# Mutating a minibinder against mouse Skint6

The starting design is a 71-residue minibinder that lays a strand along the edge of a β-sheet in its target, the Ig-like C1-type domain of mouse Selection and upkeep of intraepithelial T-cells protein 6 (Skint6).

Target: ATSSDIQILMHPPNSTGVRLECHSGGWFPQPHMEWRDSKGEYIPATSKSHSQDENEFFNMTMDLFIKSNSYWSAACYIQNFVTHQEESIS

Starting design: GDDDEEKEWYVQRKGRRYDPDNPDVDTLLATVMYLRMTDKEAEEFLEEEREKAYEDDGYYPPEVDAVKVVQ

This is the structural model for those sequences.
Amino acid sequence: ATSSDIQILMHPPNSTGVRLECHSGGWFPQPHMEWRDSKGEYIPATSKSHSQDENEFFNMTMDLFIKSNSYWSAACYIQNFVTHQEESIS
Amino acid sequence: GDDDEEKEWYVQRKGRRYDPDNPDVDTLLATVMYLRMTDKEAEEFLEEEREKAYEDDGYYPPEVDAVKVVQ
Repeated sequence: ATSSDIQILMHPPNSTGVRLECHSGGWFPQPHMEWRDSKGEYIPATSKSHSQDENEFFNMTMDLFIKSNSYWSAACYIQNFVTHQEESIS
Repeated sequence: GDDDEEKEWYVQRKGRRYDPDNPDVDTLLATVMYLRMTDKEAEEFLEEEREKAYEDDGYYPPEVDAVKVVQ
């Protein structure tokens, strides 16, 4: 299913680092979700959670804390299988 | 002058990507970057980022936005 939106909320940095939240809704079934750095390498999330709305779509949330106060980049990736059941699966 | 001063920028890019390693998956992404740039450098960076995002995301025009942090 096609997602409707993805958002990253950044909390104000402090002396220990910065906290990011990634939010995305409208998924079915529940998607895979992860953080990656600028090189595409996996970054372990601080936490992950989800909820389902009345239409049974999944709303995903995932947090990351970055300990650096220099340049940084973080990407929230969300993935699921879409559409390939229309091809010769059987 | 003031326009030579580096400022803090948060740049967000959103897009949808085809992943050649996982052709059966639909991937949605959002990236946040923390950068220190002058206003001129930020304009150039955003133009380059929008061009790269258009090439990368093909089927869905990417969104690239920047927020300048005022001291």

Binder strand 2 pairs through the backbones of D26, L28, A30, V32 and Y34 with target N80, I78, C76, A74 and W72, respectively. On strand 1, Y10 rests against target M10 and W72, and K14 forms a salt bridge with target D5.

All structures and changes in binding here are computed, not measured. Each mutant is compared with the parent sequence, the best design so far. Residues belong to the binder unless marked as the target's.

## D26E

This mutation is predicted to stabilize the complex. Glutamate carries the same charge farther out and keeps the backbone pairing with target N80, so the contacts do not explain the gain. E26 enters the parent sequence.

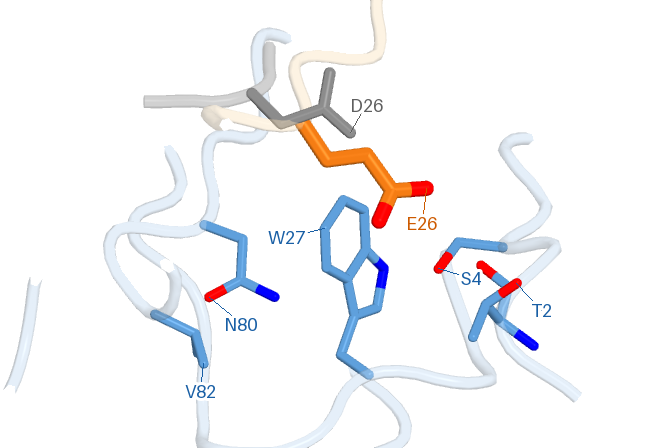
D26E near target W27 and N80, with the old side chain gray, the new one orange and target residues blue. In every panel, a dashed line is a polar contact in that particular model; the discussion ignores those that don't recur across predictions.

## K14R/L29E

The mutant is predicted to bind slightly more tightly. R14 keeps lysine's hold on target I6 and also reaches target Q7. E29 lies against target Y77 as leucine did, but its carboxylate adds a hydrogen bond. Either mutation could be responsible, and both are carried forward.

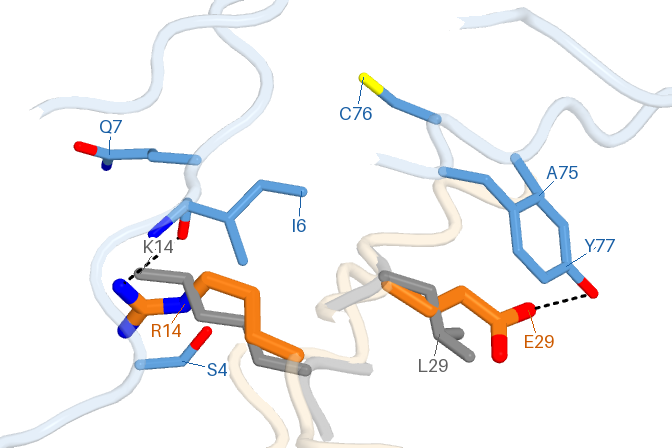
K14R/L29E with target I6, Q7 and Y77.

## T27I

Predicted binding is about unchanged. Losing the hydroxyl on strand 2 costs a hydrogen bond to target Q79, while isoleucine meets the ring of target Y77, perhaps an even trade. The parent sequence keeps T27.

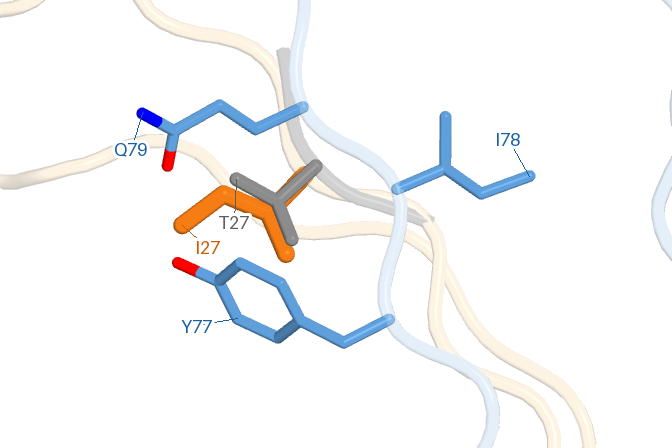
T27I beside target Y77 and Q79.

## Y34M

Methionine is predicted to be harmless, with no gain. It preserves the contacts with target S70 and W72 and the backbone pairing, suggesting that this end of strand 2 does not require a ring. Y34 stays.

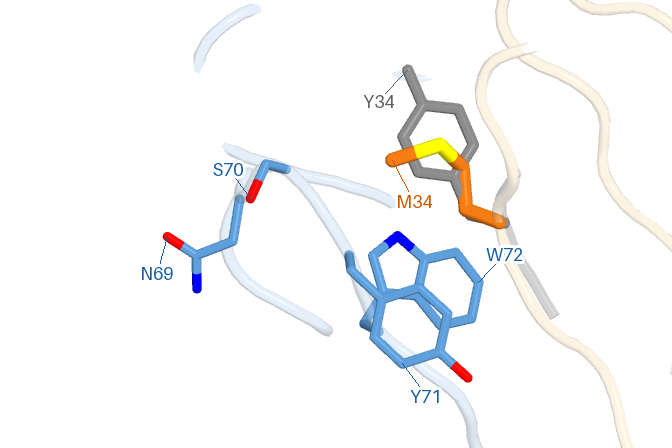
Y34M near target S70 and W72.

## E29I

This mutation is predicted to be neutral and is not kept. Isoleucine still leans on target Y77 but cannot hydrogen-bond to it, so that bond appears dispensable.

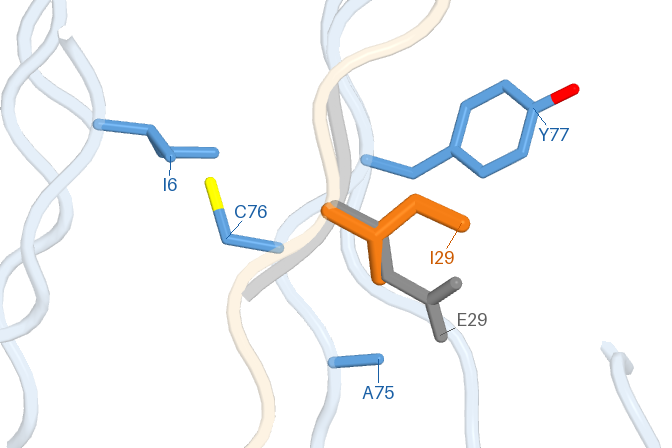
E29I with target A75 and Y77.

## Y34H

The mutant is predicted to bind about as well as the parent sequence. Histidine adds hydrogen bonds to target W72 and the backbone of target S70, while D24 and E26 each lose one to target N80. These shifts may cancel, and Y34 remains.

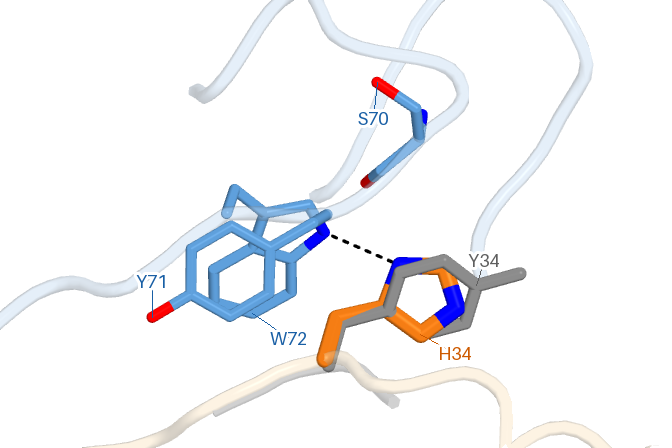
Y34H beside target S70, Y71 and W72.

## Y34W

Tryptophan is predicted to leave the complex about as stable as before. Its larger ring reaches a hydrophobic patch that includes target M10, V18, L20 and I66, but V32 loses touch with target W72. The wider footprint brings no evident benefit, and the mutation is dropped.

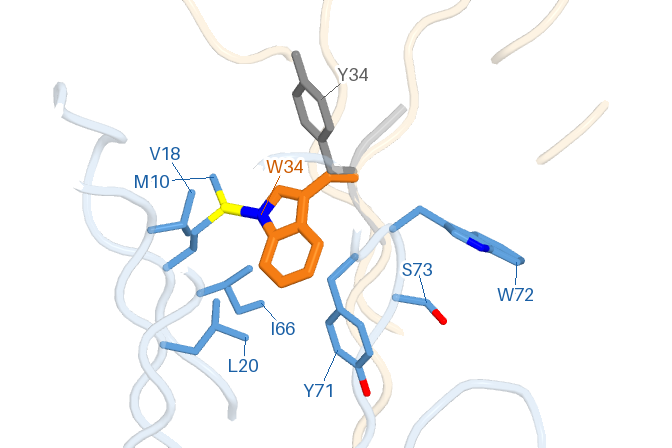
Y34W among target M10, V18, L20, I66 and W72.

## Y10V/Q12Y

Together these strand 1 mutations are predicted to be harmless. V10 keeps target M10 but no longer reaches target W72. Y12 gives up glutamine's hydrogen bond to the backbone of target I8 and only grazes the surface. The contacts do not show why these losses are tolerated, and neither mutation is kept.

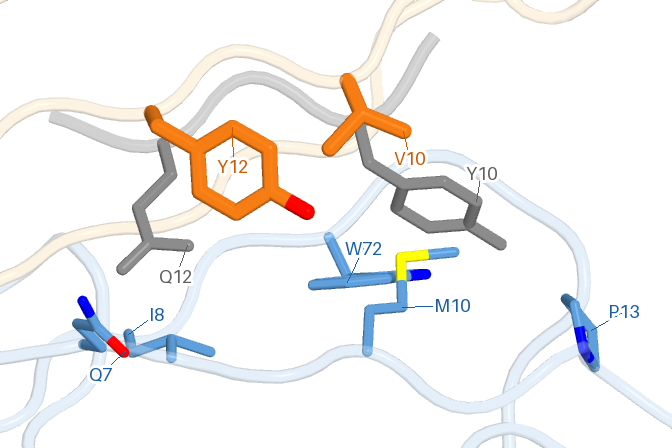
Y10V/Q12Y near target I8, M10 and W72.

## Y10R/T27W

Little change in binding is predicted. R10 touches target M10 but not target W72. W27 exchanges threonine's hydrogen bond for contact across target Y77 and Q79. Their separate effects are unknown, and the parent sequence stands.

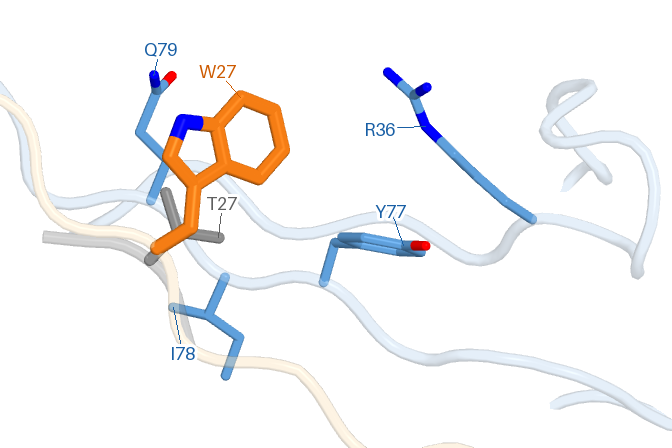
T27W with target Y77 and Q79.

## Y10L/T27I

This pair is predicted to be slightly harmful. L10 leaves target W72 and only brushes target M10, while I27 again swaps the bond to target Q79 for contact with target Y77. Q12 also lets go of target I8. Since T27I alone is neutral, the cost may come from Y10L or from the combination. Both are discarded.

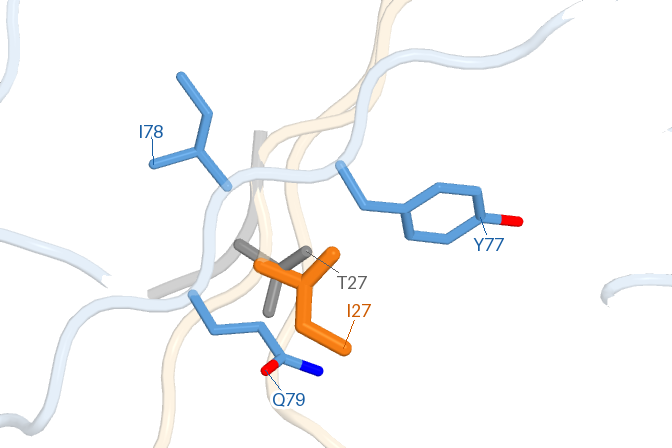
T27I near target Y77, I78 and Q79.

## E26T

Threonine is predicted to neither help nor harm binding. It retains the backbone hydrogen bonds to target N80 and adds contact with target T2, so a negative charge seems unnecessary here. The mutation is not adopted.

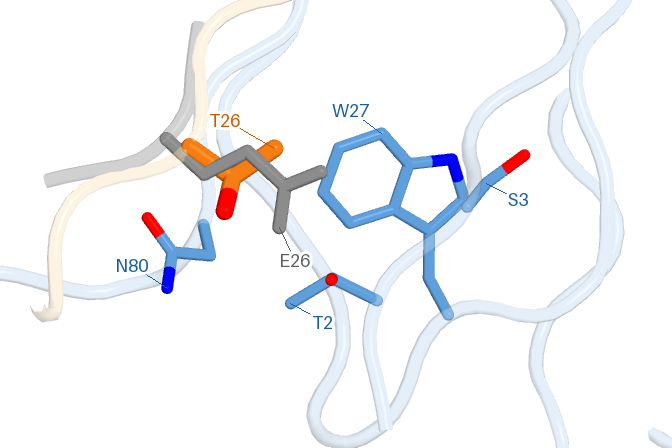
E26T beside target T2, W27 and N80.

## E63Y

The predicted stability of the complex hardly moves. Neither glutamate nor tyrosine makes a lasting target contact from this strand 3 position, which probably explains the result. E63 stays.

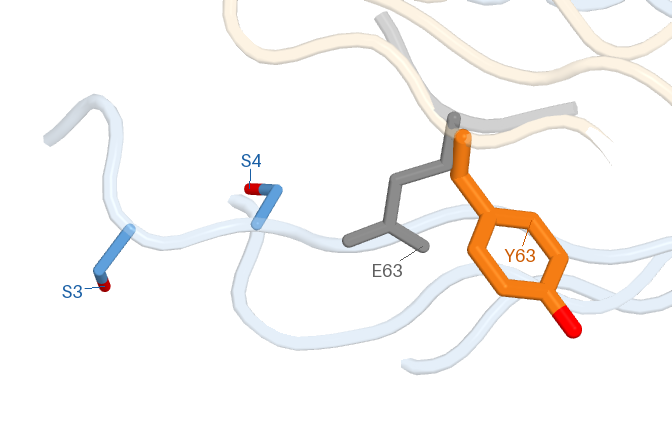
E63Y with target S3 and S4.

## E26F

The mutant is predicted to bind more tightly. F26 preserves the backbone hydrogen bonds to target N80, and its ring settles against target T2, W27 and N80. A broad nonpolar face probably suits the target's tryptophan better than an acid or a small threonine does. F26 joins the parent sequence.

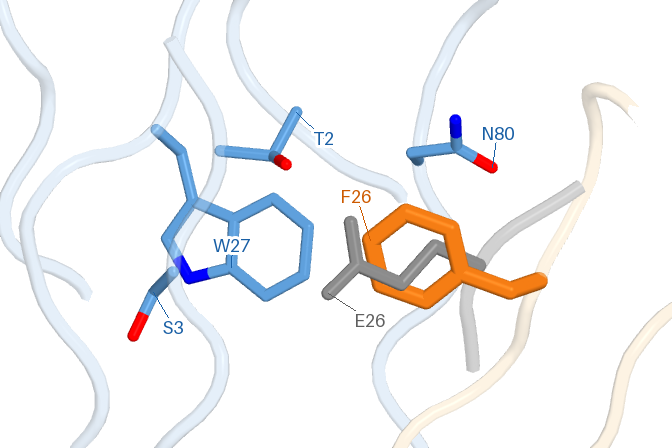
E26F beside target T2, W27 and N80.

## T31L

Leucine is predicted to be harmless but no improvement. Like threonine, it sits against target A75. Elsewhere R16 finds target I89 and S90, while D24 and F26 loosen their hold on target N80. T31 is retained.

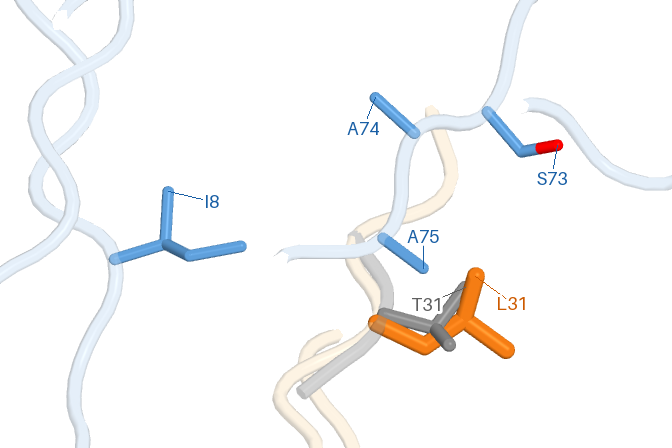
T31L near target S73 and A75.

## V25H/T31E

Binding is predicted to stay about level. In the loop before strand 2, H25 contacts target F81 in place of target Q79 and V82. E31 still meets target A75, which seems to accept varied neighbours. Neither mutation is carried forward.

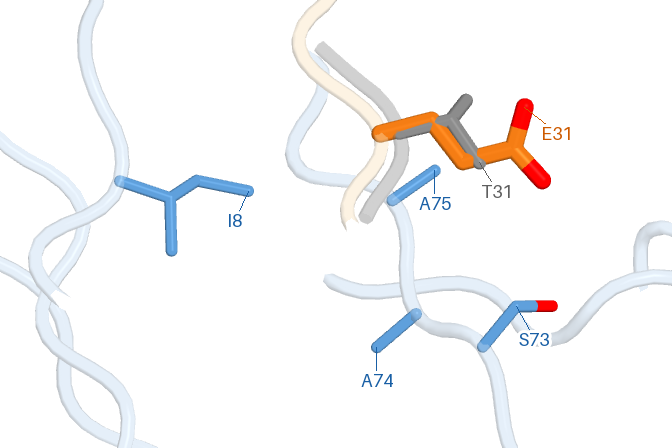
T31E near target S73 and A75.

## Y10L

On its own, this mutation is predicted to be neutral. Leucine holds target M10 and loses target W72, while Y34 and V69 also come to touch target M10, possibly compensating. The parent sequence now contains F26, so the comparison with Y10L/T27I is imperfect. Y10 stays.

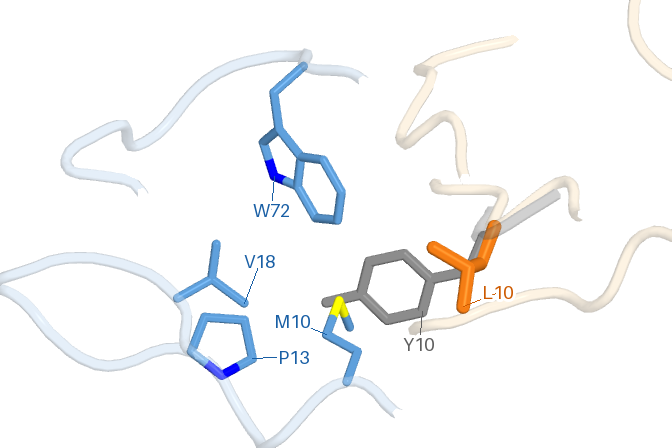
Y10L with target M10 and W72.

## R16L/A30W

These mutations are predicted to destabilize the complex. On strand 1, R16 only skims target S4, and L16 has no persistent partner. W30 keeps alanine's pairing with target C76 and contacts with target I6 and I8, and adds target Q7. However, Q12 and R14 lose their hydrogen bonds to the target backbone, and Y10 loses target W72. The bulky ring may push strand 1 away, though neither mutation is tested alone. Both are dropped.

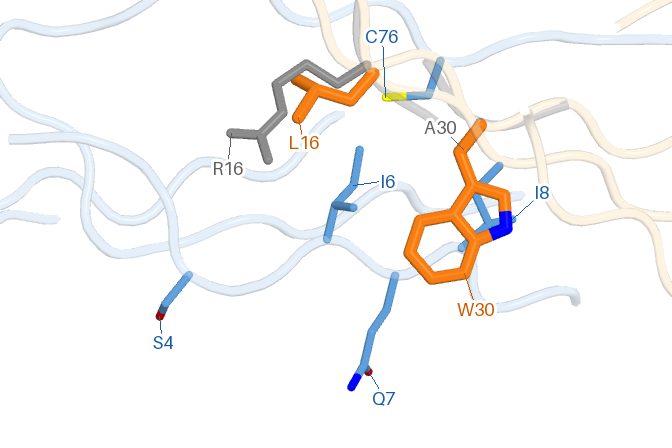
R16L/A30W among target S4, I6, Q7, I8 and C76.

## The final design and what the target favors

The best design is K14R/D26F/L29E relative to the start. It is predicted to bind far more tightly than the starting design, with moderate confidence in the modelled interface.

Final design: GDDDEEKEWYVQRRGRRYDPDNPDVFTLEATVMYLRMTDKEAEEFLEEEREKAYEDDGYYPPEVDAVKVVQ

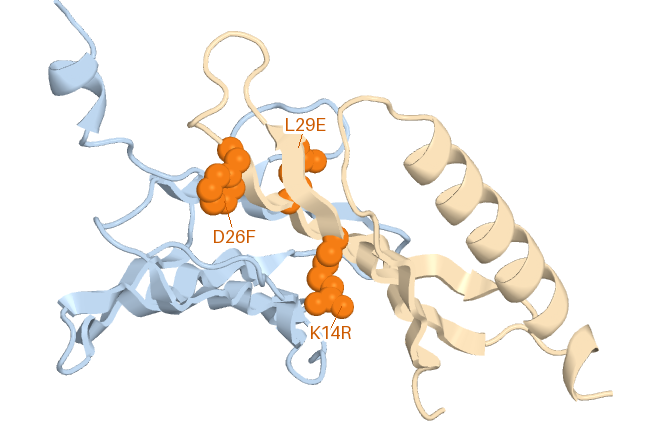
The final complex, with the target pale blue, the binder pale orange and side chains that differ from the start as orange spheres.

The predictions favor a binder whose positions 26, 28, 30, 32 and 34 pair with the target backbone from N80 to W72. The clearest side-chain preference is at 26, where phenylalanine meets target W27. L28, A30 and V32 continue this nonpolar row over target W27, I6, I8 and W72, although L28 and V32 are never varied. Arginine at 14 and glutamate at 29 are mildly favored as a pair.

Other positions look permissive. Position 34 accepts methionine and several rings, 27, 29 and 31 take polar or aliphatic side chains, and 10 can take leucine. Extra contacts at these sites do not by themselves improve predicted binding.

The predictions disfavor Y10L with T27I slightly, and A30W with R16L more plainly. Both pairs loosen strand 1, so the safer choice appears to be a small residue at 30, with Q12 and R14 left free to hydrogen-bond to the backbone of target I8 and I6.